# Residue replacements in a minibinder against a Rothia DUF86 protein

The surface covered by the binder is a largely helical, hydrophobic face of a DUF86 domain-containing protein from Rothia, bordered by acidic side chains. The binder has 63 residues and lays two helices against this face. All structures and binding effects described here are computed, and no binder has been made or assayed.

Target sequence: MSRPIELRLMDIQEAIDSCFRYQKYLEVSDTQEMALDAILRNLAIIGEAVNHLPKALKDQAPEVEWRAIVGLRNFLVHQYFSVSAEEIQDILNEDLKSLRATVENFINIGGRVEPDGARFLRELSMQEDITHDDENLSLDKPAE

Starting binder: QKRRRRRQARELLRQIERAAEEAEEEAEEEEDDEDGEEAAILAGILKMMYLFVRILYRLVSAQ

Predicted structure:
């Protein structure tokens, strides 16, 4: 069952906000490892939303190797990363901050533009292939 | 396998950046019609994806 793209964008926004809520705990050695794990988990949530982009969107940018994005996200989720707190801070302060601003601007445009824009996003969500995109490349590992 | 993933991410970043630039140019040229609005939406999504793949690239490279 696919989730509407508007809800996917809100999931991305919440995952980004969670990363920034954990950021302060990276500076405290007793909480650093848990904060890093929480941040990496929220980055994986963002990747899950990208995996569910609708086919109609992918067809408009065929030069992008969309399956490679899935492979990179799956690599991240299934690998333990020894990433320093300093590197994660740099990523949050640079790339994730830019992503946050871009997502917020996009949500504001999509939700505040003419009805055709909002309809377009909903129609893209309805075009998501509901069938065989879960080829074991998705993040459907059993959890407890 | 990490080197393969880094190369894939770099190539993907170039592909997404080029596609986003083209979509932005299309949105500016056709701002008055449905194609312009669709191009702007595509450009925004591609920019979000570019930034996310850049995060993945930095995580893989930090190993």
């Amino acid at each position: 069952m696919s989730r509407p793209i508007e809800l996917r964008l809100m999931d991305i926004q919440e995952a980004i906000d969670s990363c920034f809520r954990y950021q302060k705990y990276l500076e405290v050695s007793d909480t650093q490892e848990m904060a890093l794990d929480a941040i990496l988990r929220n980055l994986a949530i963002i990747g899950e939303a990208v995996n569910h982009l609708p086919k109609a969107l992918k067809d408009q940018a065929p030069e992008v190797e969309w399956r490679a994005i899935v492979g990179l996200r799956n690599f991240l989720v299934h690998q333990y990363f020894s990433v320093s707190a300093e590197e994660i801070q740099d990523i949050l302060n640079e790339d994730l901050k830019s992503l946050r601003a871009t997502v917020e601007n996009f949500i504001n445009i999509g939700g505040r533009v003419e009805p055709d824009g909002a309809r377009f996003l909903r129609e893209l969500s309805m075009q998501e292939d509901i069938t065989h995109d879960d080829e074991n490349l998705s993040l459907d590992k059993p959890a407890e | 396998q990490k080197r393969r993933r880094r190369r894939q991410a770099r190539e993907l970043l170039r592909q997404i950046e080029r596609a986003a630039e083209e979509a932005e140019e299309e949105a500016e040229e056709e701002e008055d019609d449905e194609d312009g609005e669709e191009a702007a939406i595509l450009a925004g999504i591609l920019k979000m994806m570019y930034l996310f793949v850049r995060i993945l690239y930095r995580l893989v490279s930090a190993q």

Each step makes one replacement in the running best, which is initially the starting binder.

## 1. I16L

The binder's I16, in its first helix, rests against the target's V64. When I16L is introduced, the predicted complex is about as tight as before, and the running best stands. Leucine keeps the V64 contact, which suggests that either isomer serves here.

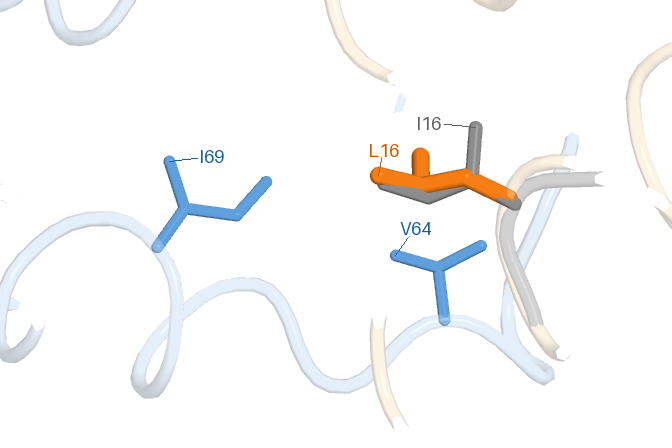
I16L beside the target's V64 and I69, with the old side chain in gray, the new one in orange and target residues in blue. Throughout, dashed lines are the polar contacts of just the one model drawn; the description keeps to bonds found in a majority of the models.

## 2. L51I

In the binder's second helix, L51 lies against the target's S98, L99 and T102. Computationally, L51I binds more favorably and becomes the running best. Isoleucine keeps these neighbors and reaches the target's D95, while the binder's R58 gains a salt bridge to the target's E87. Branching nearer the backbone may fit this stretch of target helix more closely.

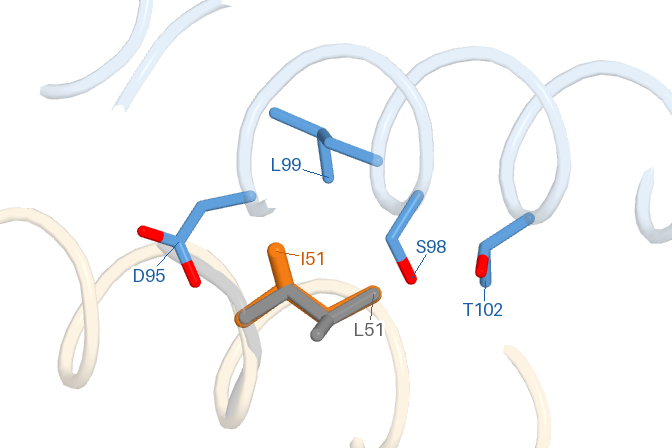
L51I with the target's D95, S98, L99 and T102.

## 3. M49A

The binder's M49 extends from the second helix among the target's V50, L53, W66 and I69. With M49A, predicted binding improves, and the replacement is carried forward. Alanine only grazes W66, so the contacts alone do not explain the gain. Methionine may crowd the site, or be costly to immobilize because it is so flexible.

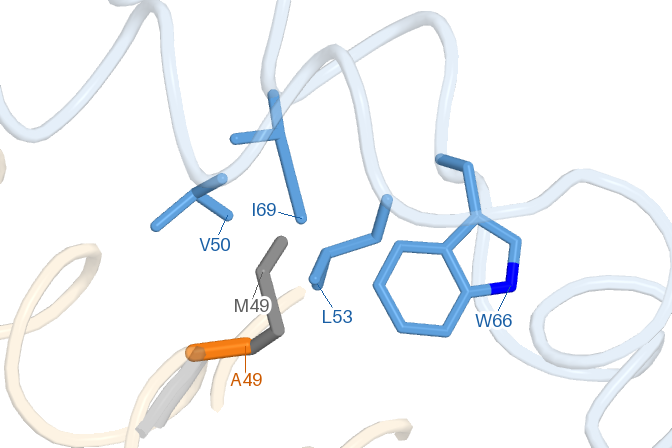
M49A with the target's V50, L53, W66 and I69.

## 4. L42Q

L42, also in the binder's second helix, meets the target's L57 and Q60. When L42Q is introduced, the modelled complex is much weaker, and the variant is discarded. Glutamine forms a hydrogen bond to Q60 but loses L57. A polar amide must shed water to enter the interface, and the new bond probably cannot repay both that cost and the lost hydrophobic contact.

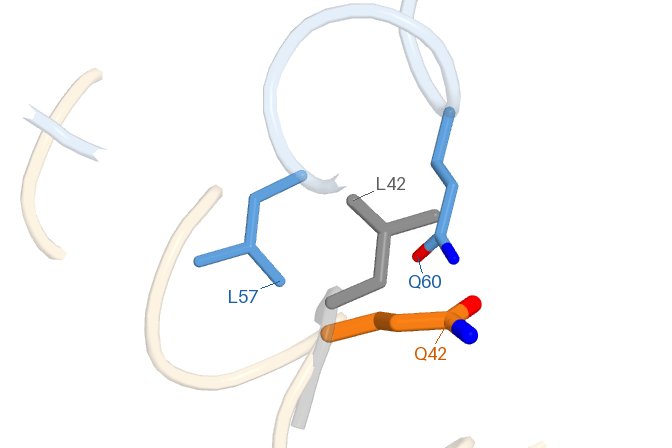
L42Q with the target's L57 and Q60.

## 5. E22D

E22, in the binder's first helix, sits near the similarly charged E63 of the target. E22D is computed to bind comparably to the running best and is not retained. Aspartate is shorter but remains negative and close to E63, so any repulsion presumably persists.

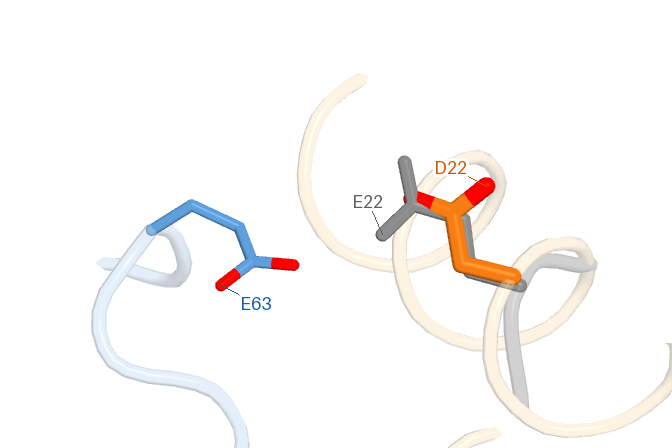
E22D with the target's E63.

## 6. Q15R

From the first helix, the binder's Q15 contacts the target's E63, V64 and E65 and hydrogen-bonds to the E65 backbone. With Q15R, predicted binding deteriorates sharply, and glutamine stays. Arginine makes a salt bridge with E65 but gives up the backbone bond and the other neighbors, while the binder's L12 loses the target's A68 and I69. An exposed charge pair seems a poor exchange for a well-seated helix.

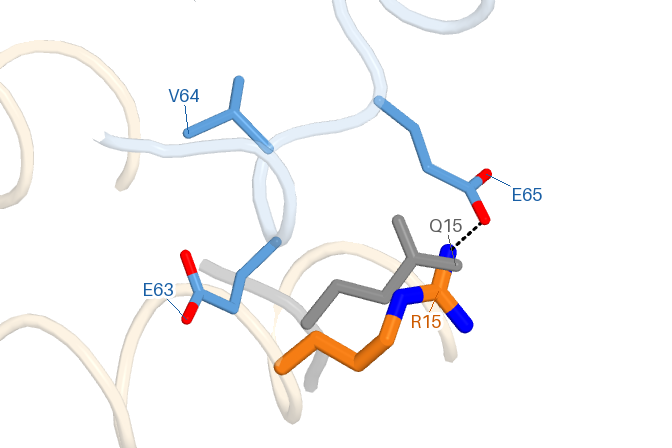
Q15R with the target's E63, V64 and E65.

## 7. F52R

The binder's F52 sets its ring, from the second helix, against the target's I46, G47 and I69. When F52R is introduced, the predicted complex is far weaker, and the replacement is rejected. The variant cannot be placed reliably on the target, so its contacts are unknown. Burying a charge in this nonpolar hollow is a plausible cause.

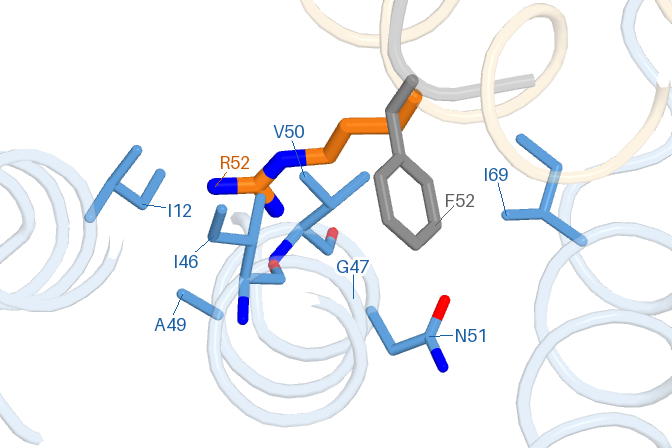
F52R, overlaid on the earlier design's pose, with target residues including I46, G47, V50 and I69.

## 8. L42H

This step returns to the binder's L42, next to the target's L57 and Q60. In the calculation, L42H compares unfavorably with the running best and is dropped. Histidine turns toward the target's A61 and E63, forming a hydrogen bond to the latter. Like glutamine, it leaves L57, although the predicted penalty is smaller. Both results suggest that hydrophobic character matters more here than an added hydrogen bond.

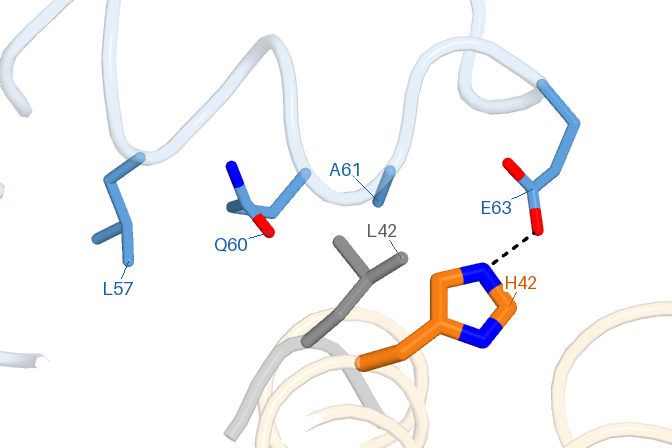
L42H with the target's L57, Q60, A61 and E63.

## 9. V60I

Near the end of the binder's second helix, V60 touches the target's F75. For V60I, predicted binding holds steady, and valine remains. Isoleucine contacts the target's L76 instead, apparently trading one nonpolar partner for an equivalent one.

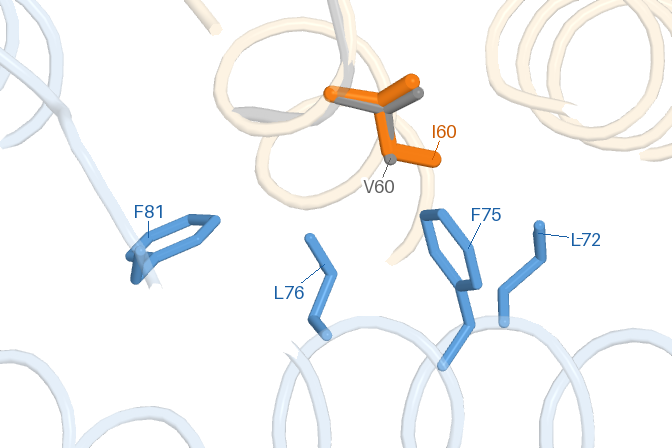
V60I with the target's L72, F75, L76 and F81.

## 10. I41L

Early in the second helix, the binder's I41 contacts the target's F106, G117 and F120. When I41L is introduced, the modelled complex is tighter, and this design becomes the running best. Leucine keeps F106 and exchanges the others for the target's L57 and I109, while the binder's E38 gains a hydrogen bond to the target's Q60. Branching farther from the backbone may let the side chain settle between the target's helices.

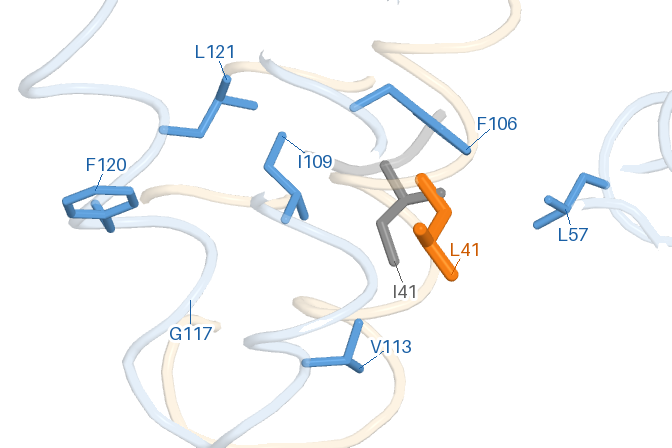
I41L with target residues including L57, F106, I109, G117 and F120.

## 11. G44L

G44, in the binder's second helix, has only glancing contact with the target's T102 and F106. Computationally, G44L binds much like the running best and is not adopted. Leucine lies against both residues and the target's N105. There appears to be room for it, but the contacts do not explain why it brings no gain.

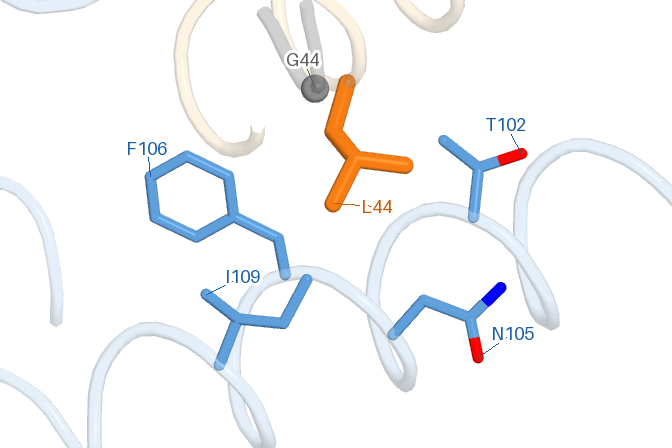
G44L with the target's T102, N105, F106 and I109.

## 12. E37A

The binder's E37, near the start of the second helix, leans on the target's V113. With E37A, predicted binding is essentially unchanged, and the running best stands. Alanine loses V113 and merely brushes the target's I109, suggesting that the glutamate contributes little.

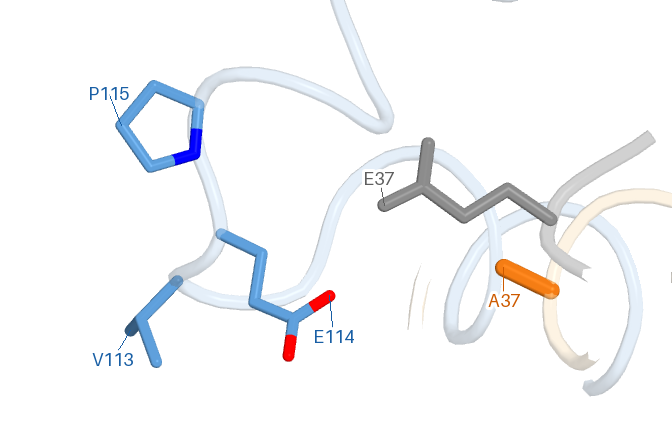
E37A with the target's V113, E114 and P115.

## 13. A9L

In the first helix, the binder's A9 only just reaches the target's L72. When A9L is introduced, the computed complex is about equally tight, and alanine is kept. Leucine engages L72, but the binder's R5 and L12 lose that same partner. Contact is probably redistributed rather than added.

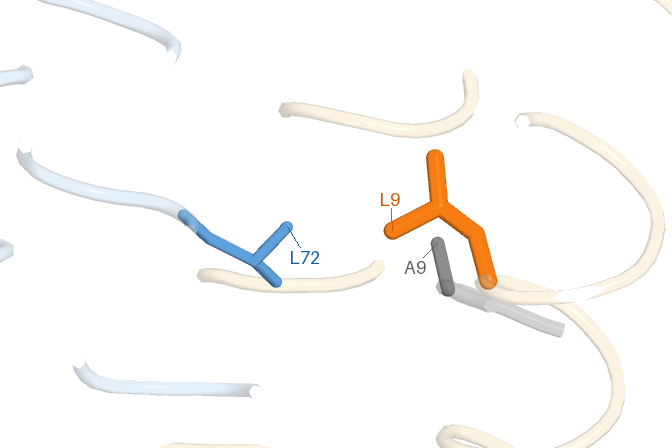
A9L with the target's L72.

## 14. E37K

The binder's E37, beside the target's V113, now has its charge reversed. E37K is predicted to bind on a par with the running best and is not carried forward. Lysine preserves the V113 contact. Together with the alanine variant, this implies that neither charge nor length matters much here.

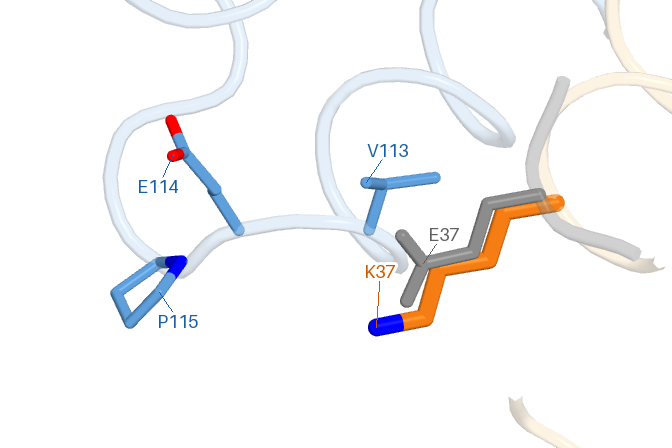
E37K with the target's V113, E114 and P115.

## 15. E31N

E31 lies in the loop joining the binder's helices and has no persistent contact with the target. For E31N, modelled binding holds steady, and glutamate stays. Asparagine likewise finds no partner, as expected for a position outside the interface.

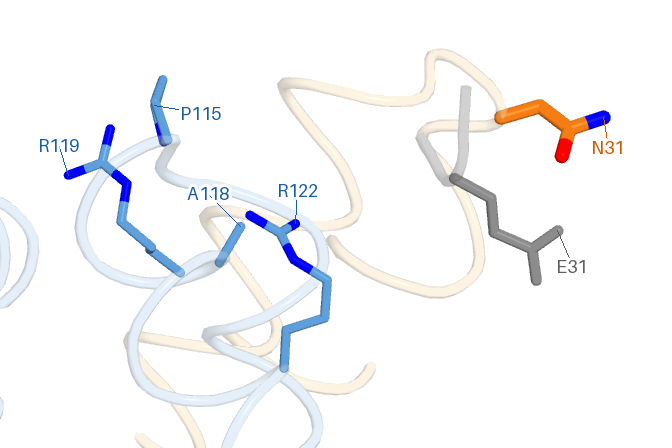
E31N with the target's P115, A118, R119 and R122.

## 16. L12F

The binder's L12 nestles against the target's E65, A68, I69 and L72 from the first helix. When L12F is introduced, the predicted complex is much weaker, and the variant is set aside. Phenylalanine keeps these neighbors except L72, which the binder's R5 also loses, and the binder's Q8 parts from the target's A68. The larger, rigid ring may lever the helix away.

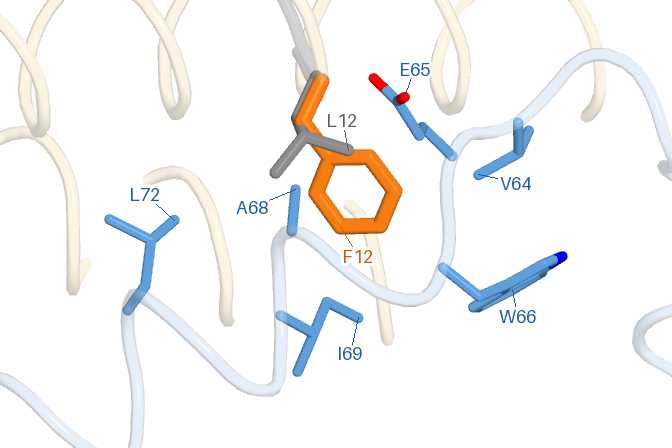
L12F with target residues including E65, A68, I69 and L72.

## 17. E31R

The binder's loop residue E31, still without a lasting target partner, is given a positive side chain. Computationally, E31R binds comparably to the running best, which is retained. Arginine also makes no stable contact, so this position appears indifferent to charge.

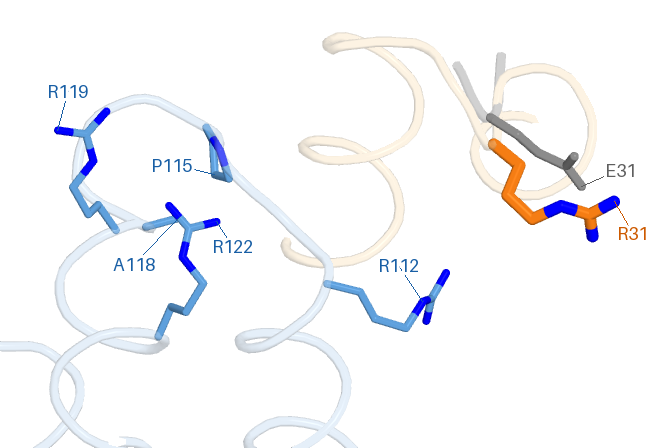
E31R with the target's R112, P115, A118, R119 and R122.

## What the target asks of a binder

The best design overall is I41L/M49A/L51I. It is predicted to bind far better than the starting binder, and its interface is modelled with confidence.

Final binder: QKRRRRRQARELLRQIERAAEEAEEEAEEEEDDEDGEEAALLAGILKMAYIFVRILYRLVSAQ

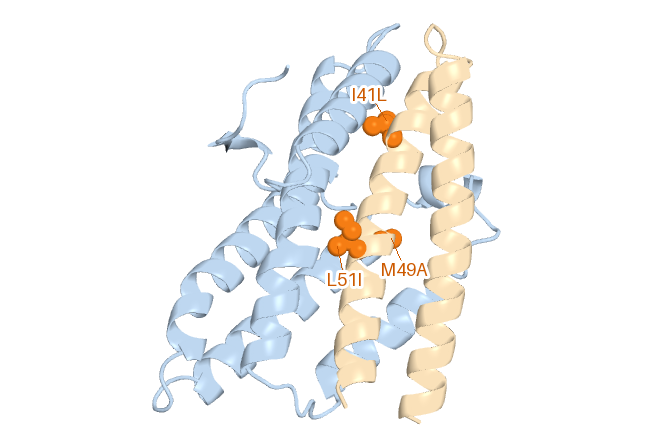
The final complex, with the target in pale blue, the binder in pale orange and the side chains that differ from the start as orange spheres.

The predictions favor a hydrophobic second helix whose side chains are matched in shape to the target: leucine at binder positions 41 and 42, a small alanine at 49, isoleucine at 51 and phenylalanine at 52. The binder's I45, L46, M48, I55, L56 and L59 extend this nonpolar face, and its R54 and R58 form salt bridges with the target's D95, with R58 also reaching E94. These residues were never replaced, so their importance is inferred from contacts alone.

On the first helix, the predictions favor leucine at 12 and glutamine at 15, which bonds to the backbone of the target's E65. Binder positions 9, 16, 22, 31, 37, 44 and 60 tolerate the replacements tried without benefit. The changes to avoid are polar residues at 42, arginine at 15 or 52, and an aromatic ring at 12. Across these models, a new hydrogen bond or salt bridge does not make up for disturbing a close hydrophobic fit.